The target was a DNA-binding transcriptional regulator of the ArsR family, from Mycobacteriales.

Target sequence: MGRASADPPHTPSLVHPAAPDQAHLDAATGTFRMLSDPTRLHILWLLADAEADVSALIEAVGASRTAVSQHLAKLRFTGLVETRREGRRIIYRIRDGHLARLVREGLNHADHVVTGEPPHS

Starting nanobody, numbered sequentially along its chain: EVQLVESGGGLVQPGGSLTLSCAASGSRIHNFPLAWYRQAPGKKRELVAGITSMGSPIYMDSVKGRFTISRDNAKNSVYLQMNSLRAEDTAVYYCAAFMLKHSVWYDYWGQGTLVTVSS

Predicted complex (target, then binder):
Amino acid sequence: MGRASADPPHTPSLVHPAAPDQAHLDAATGTFRMLSDPTRLHILWLLADAEADVSALIEAVGASRTAVSQHLAKLRFTGLVETRREGRRIIYRIRDGHLARLVREGLNHADHVVTGEPPHS
Amino acid sequence: EVQLVESGGGLVQPGGSLTLSCAASGSRIHNFPLAWYRQAPGKKRELVAGITSMGSPIYMDSVKGRFTISRDNAKNSVYLQMNSLRAEDTAVYYCAAFMLKHSVWYDYWGQGTLVTVSS
Repeated sequence: MGRASADPPHTPSLVHPAAPDQAHLDAATGTFRMLSDPTRLHILWLLADAEADVSALIEAVGASRTAVSQHLAKLRFTGLVETRREGRRIIYRIRDGHLARLVREGLNHADHVVTGEPPHS
Repeated sequence: EVQLVESGGGLVQPGGSLTLSCAASGSRIHNFPLAWYRQAPGKKRELVAGITSMGSPIYMDSVKGRFTISRDNAKNSVYLQMNSLRAEDTAVYYCAAFMLKHSVWYDYWGQGTLVTVSS
């Protein structure tokens, strides 16, 4: 972890690096683990679209306040979301645009799987 | 690679106190958000308390006011002071360290230490 010496001075392409080594595989699987909880993924999807307060997230996700609070606390102390006070509300927003894009692409893929399958063939 | 080892678990009576310790090796942890999680038999692992890299703690409601998370960067360690223990606090407690780097998520976990709260 923390090996940054491999990057070229050129703006690197995010497409088609050399075959992944174990460090890359571990990093990618860690990211997928963070996304693998349906409630947390739903929260991140909502935040990828727009910032929201906790009440809006609870209502939209339809999970218990306890479950949503667990996920938001983890997202906050790990730095994936940040907060600001707006009057009496705490507004959550996703910090990392790359993570937001990954969340959107994952659910775009899932939508194709769910809606694109022919009903009978 | 970060390695985490928890200690300080044991048997304690309701109302009692314990201090859990987590020693890190293999890398300095001062840049990492850290947390304590717990898992009771037959239940999902749940967050207990987290602490940002800047030292700001976050507590779940079930432990707020009773538990204190702290970090000691000089000793490469994180602690959980548990006071006013209850039977429902019985669980295996896990230390965790997390890092988001270049949009890539790393997580590191200890093996756990058992806390039993029983009369």

Every structure and binding outcome here was predicted from a modelled interface, not measured.

The first mutant, F98W+Y108I, had weaker predicted binding than the starting design. In the binder's CDR3 loop, F98 had rested against target K74, F77 and T78, while Y108 had no consistent partner. The mutant could not be placed reliably on the target. The larger tryptophan may have fitted poorly, but the two mutations were not tested separately.

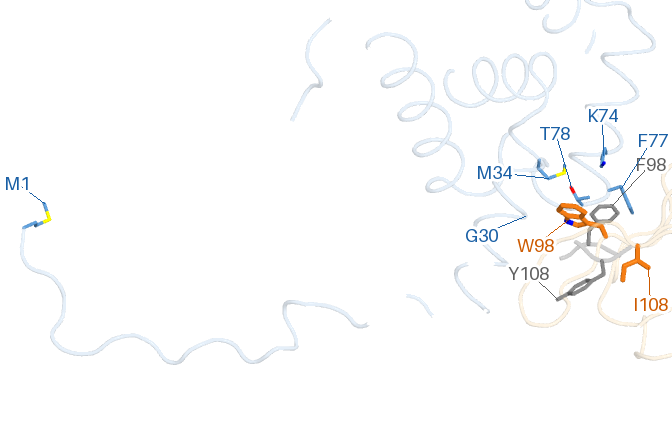
F98W+Y108I with target K74, F77 and T78; old side chains are gray, new ones orange and target residues blue. Throughout, dashed lines are the polar contacts of just the one model drawn; the text follows the consensus of the predictions, so the two can differ.

T52D+F98H was predicted to be very damaging. Both T52, in CDR2, and F98 had touched target F77, and the mutant's binding position was uncertain. A charged aspartate and a polar histidine were probably poor neighbours for that nonpolar ring, since burying such groups costs them their interactions with water.

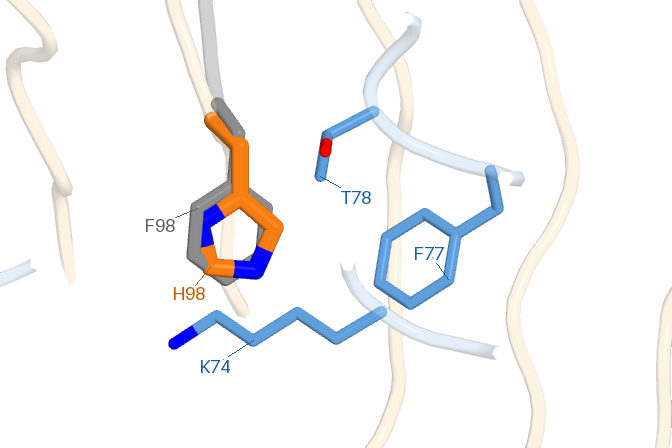
F98H laid onto the earlier pose, with target K74, F77 and T78.

F98I alone reduced predicted binding. Isoleucine kept the position hydrophobic but replaced the flat ring that had met target K74, F77 and T78 with a smaller, branched side chain. Shape may have mattered in this setting, although there was no dependable model of the new contacts.

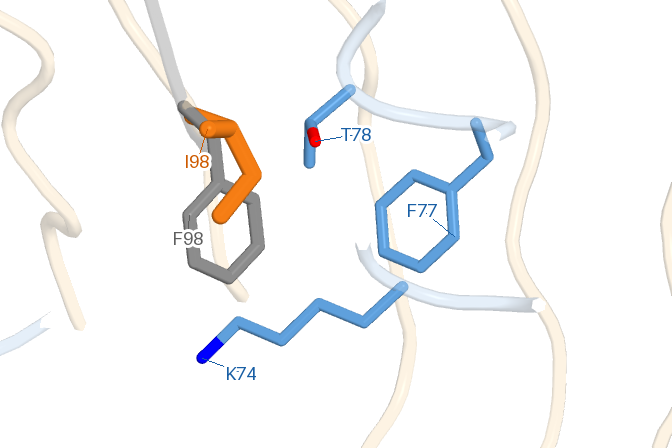
F98I superimposed on the earlier pose, with target K74, F77 and T78.

With G50R+I51V, the modelled interface deteriorated sharply. Both CDR2 residues had only grazed target F77, and no convincing arrangement emerged for the mutant. Because glycine has no side chain, its value may have been the room it left, which a long, charged arginine would fill.

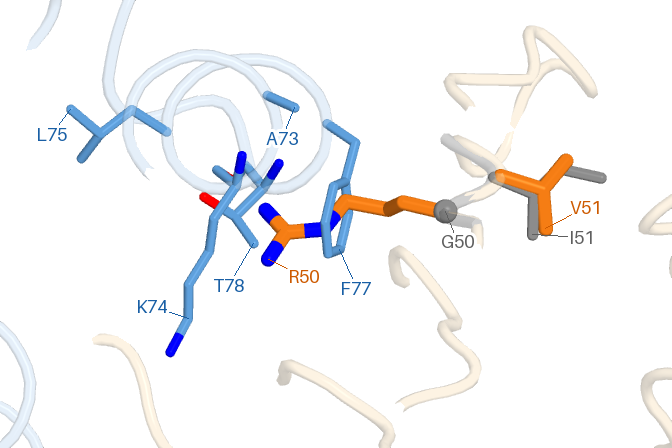
G50R+I51V overlaid on the earlier pose, with target A73, K74, F77 and T78.

Predicted binding was much weaker for A35L+Y108T. The small A35 of CDR1 had sat against target F77, whereas binder Y108 had made no lasting contact. The new contacts could not be established, but leucine plausibly crowded a space suited to a methyl group.

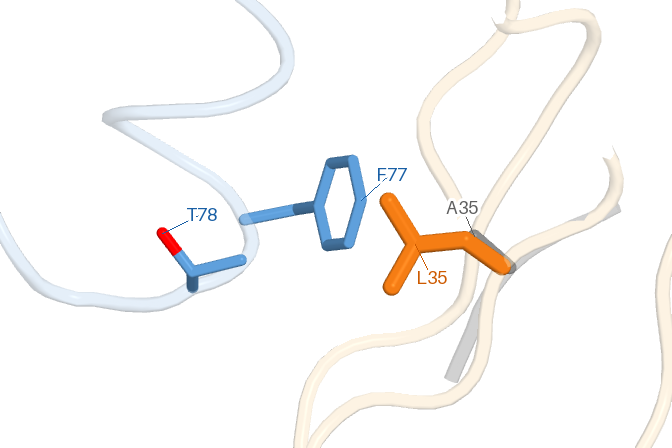
A35L laid onto the earlier pose, with target F77 and T78.

The single mutation T52Y was predicted to impair binding severely. Threonine had lain against target F77, and with tyrosine the binder had no well-defined placement. Aromatic rings can stack favorably, but only with the right space and angle, and this position seemed to need something compact.

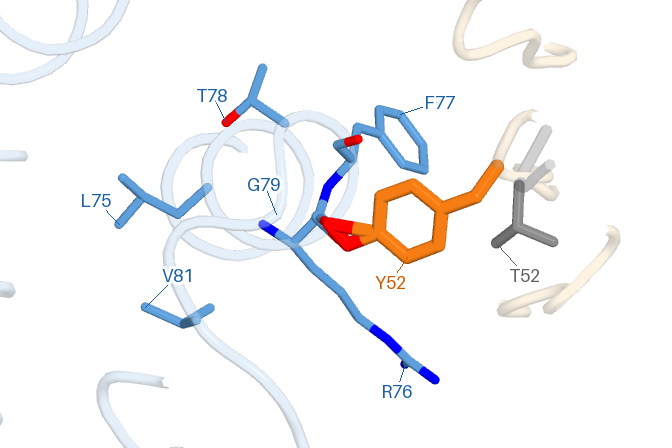
T52Y with target R76, F77, T78 and G79.

G50F+W105Q greatly reduced predicted binding. In CDR3, W105 had spread across target G30, M34, T78 and L80 and made a backbone hydrogen bond with target T31. The mutant gave no trustworthy complex. Glutamine may have sacrificed that broad nonpolar contact, phenylalanine at binder position 50 may have crowded target F77, or both.

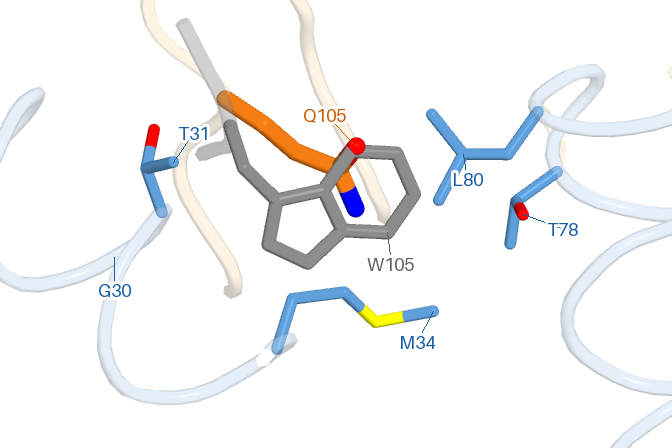
W105Q superimposed on the earlier pose, with target G30, T31, M34, T78 and L80.

A35D+Y108W was predicted to be highly damaging. Aspartate put a charge where alanine's methyl group had met target F77, while the other mutation enlarged a residue with no regular target partner. Burial of an unpaired charge was a reasonable suspect, though the mutant's geometry remained unresolved.

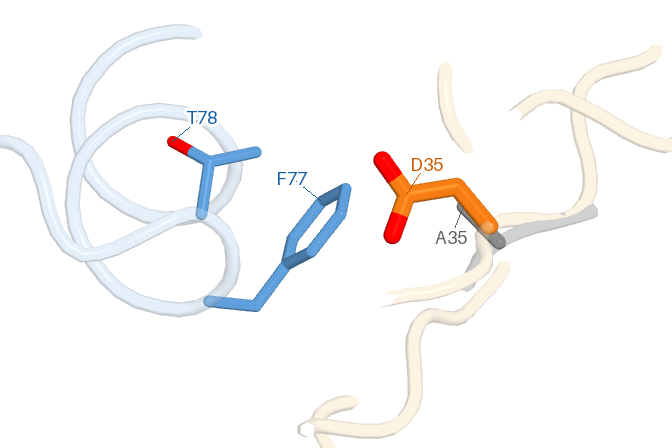
A35D overlaid on the earlier pose, with target F77 and T78.

For F98L+W105T, the modelled interface deteriorated greatly, and the starting sequence remained the best design so far. The two binder rings had together covered a patch including target M34, K74, F77, T78 and L80. The mutant could not be positioned with confidence, perhaps because its smaller side chains left too much of that surface bare.

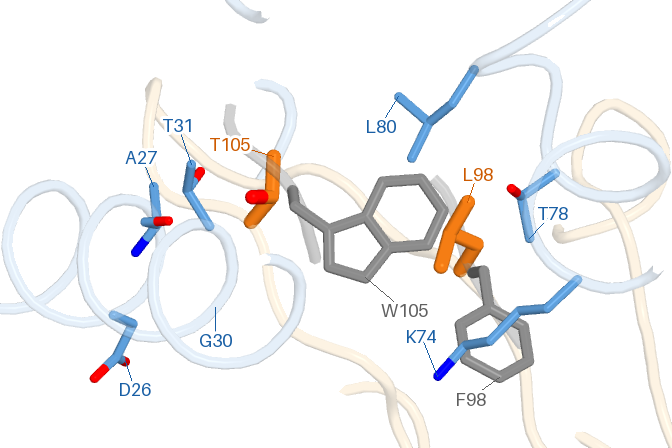
F98L+W105T laid onto the earlier pose, with target G30, T31, K74, T78 and L80.

P33A+S56E improved predicted binding and became the best design so far. In CDR1, A33 kept proline's contacts with target F77 and T78. In CDR2, where S56 had lacked a steady partner, E56 just reached target R76. A negative charge near that arginine may have helped, but the contact was marginal and neither mutation could be credited alone. Both were carried forward.

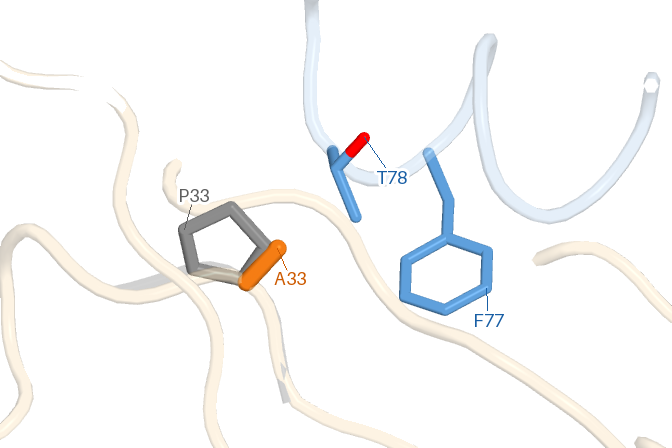
P33A with target F77 and T78.

Adding I58V+W105S was predicted to impair binding, and the pair was not kept. Binder I58 had contacted target R76 and F77; valine met target A73 and R76 instead. Serine retained only target M34 from tryptophan's wide footprint, the likelier source of the loss. Elsewhere, binder S103 gained a backbone hydrogen bond with target T31, but binder A33 and Y106 parted from target T78 and A27, respectively.

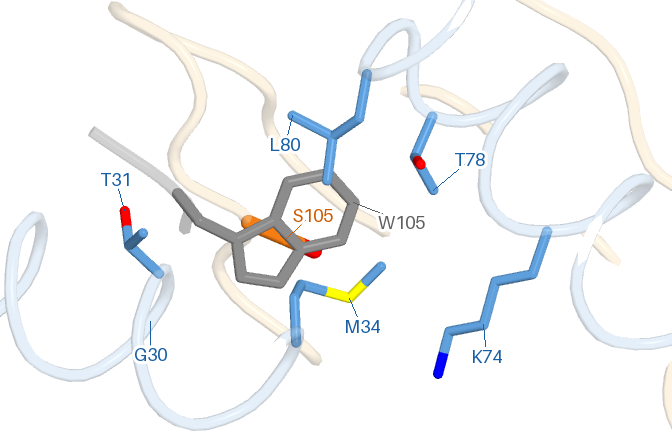
W105S with target G30, T31, M34, T78 and L80.

I58V+F98I was predicted to be advantageous, and joined P33A+S56E in the best design so far. Binder V58 touched target A73 as well as R76 and F77, while binder I98 kept target F77 and T78 but gave up K74. Other CDR3 contacts changed too: L100 reached target G79, and V104 settled against target G30 and T31, as W105 lost its contact with the former and its hydrogen bond with the latter.

F98I alone had been predicted to damage the starting design. Its effect may therefore have depended on the surrounding mutations, or I58V may have outweighed its cost. A mutation that fares badly in one sequence can still belong to a better combination.

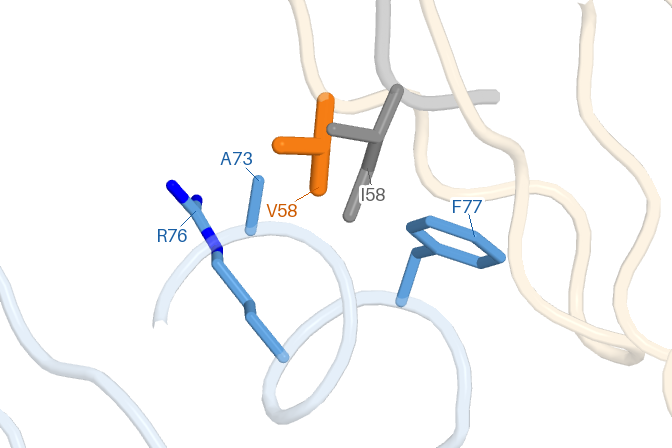
I58V with target A73, R76 and F77.

W105E made predicted binding far weaker. In the best design so far, tryptophan lay against target M34, R40, K74, L75, T78 and L80 and hydrogen-bonded to that threonine. Glutamate kept target M34 and formed a salt bridge with target K74, but the binder shifted, and its E56 lost a salt bridge that had by then formed with target R76. The new charge pair apparently could not replace a large, well-fitted ring.

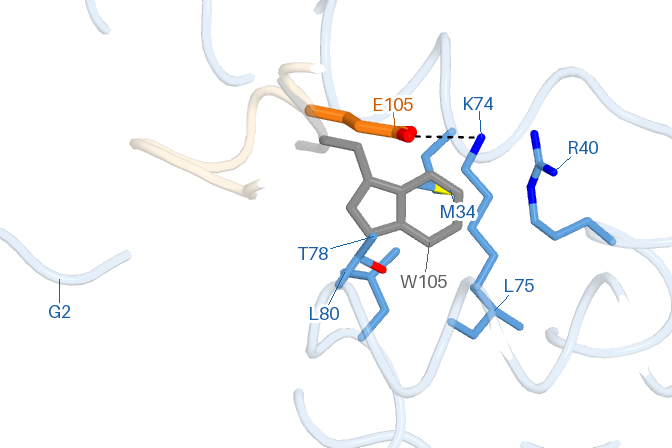
W105E with target M34, R40, K74, L75, T78 and L80.

Y106F+D107N was predicted to impair binding greatly. Binder Y106 had no persistent target contact, but D107 had formed a salt bridge with target K74, having paired with target R33 in the starting design. Neutral asparagine cannot make such a bridge, which could explain the result. With no reliable structure for the mutant, a role for tyrosine's lost hydroxyl could not be excluded.

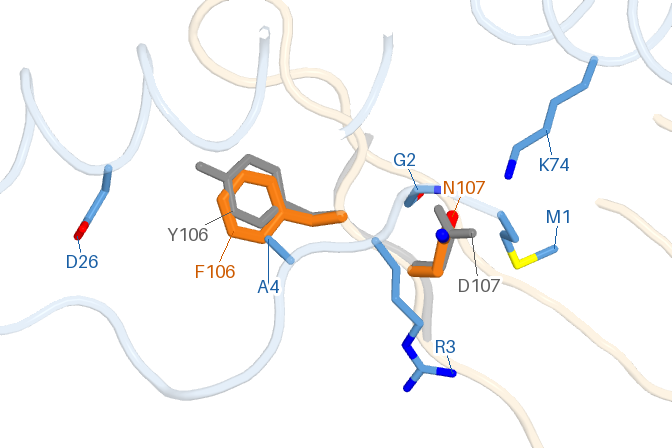
Y106F+D107N overlaid on the earlier pose, with target residues including D26 and K74.

With S103P+W105S, predicted binding was sharply reduced. Binder S103 had hydrogen-bonded to target D96, whereas proline only brushed target A23, D26 and A27. Serine at binder position 105 traded tryptophan's extensive packing for glancing contacts with target D26, G30 and R33. The binder moved, and its V104 left target G30 and T31. Losing the ring probably hurt again, and proline may also have constrained the loop.

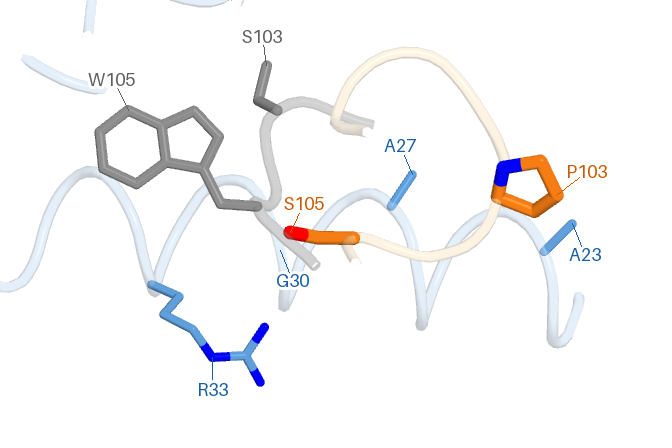
S103P+W105S with target A23, A27, G30 and R33, the old binder laid onto the new pose.

H102G improved the modelled interface and was kept. Histidine had made no stable target contact, and glycine only skimmed target L80, so direct contacts explained little. However, neighbouring binder S103 switched its hydrogen bond from target D96 to target T31. Glycine allows backbone angles that other residues resist, and may have let CDR3 settle more comfortably.

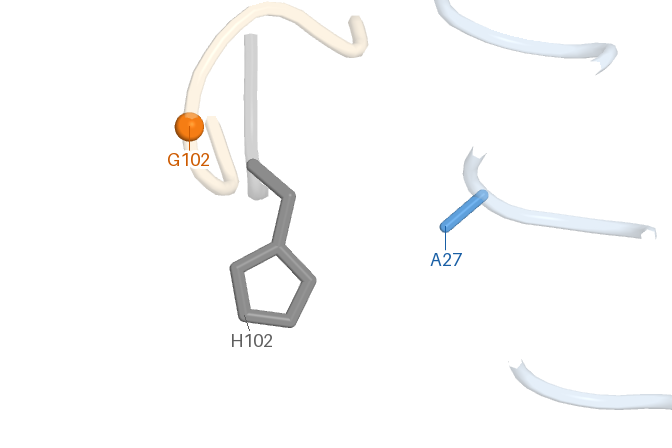
H102G with target A27.

The best design overall was P33A+S56E+I58V+F98I+H102G, with a confidently modelled interface and much stronger predicted binding than the start.

Final sequence: EVQLVESGGGLVQPGGSLTLSCAASGSRIHNFALAWYRQAPGKKRELVAGITSMGEPVYMDSVKGRFTISRDNAKNSVYLQMNSLRAEDTAVYYCAAIMLKGSVWYDYWGQGTLVTVSS

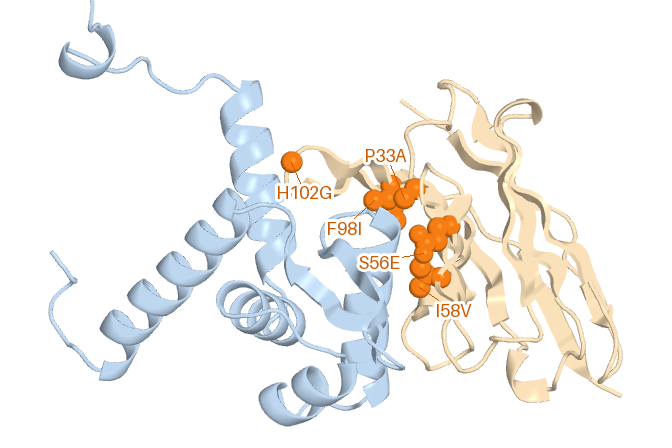
The whole final complex, with the target pale blue, the binder pale orange and the side chains that differ from the start as orange spheres.

Taken together, the predictions favored a binder that surrounded target F77 with compact, uncharged side chains: A33, A35, T52, V58 and I98, alongside framework L47. They also favored keeping the large aromatic W105 against the patch formed by target M34, L75, T78 and L80, supported by the binder's hydrophobic L100 and V104. Every mutant that replaced this tryptophan had weaker predicted binding.

Around that core, the preferred design matched acidic binder residues to basic target ones, E56 to R76 and D107 to K74. It also had a flexible glycine at binder position 102, beside a serine that hydrogen-bonded to target T31. The predictions argued against bulk or charge at binder positions 35, 50 and 52, small or polar replacements for W105, and neutralizing D107. Of those warnings, only T52Y and W105E were tested alone; the others were inferred from paired mutations.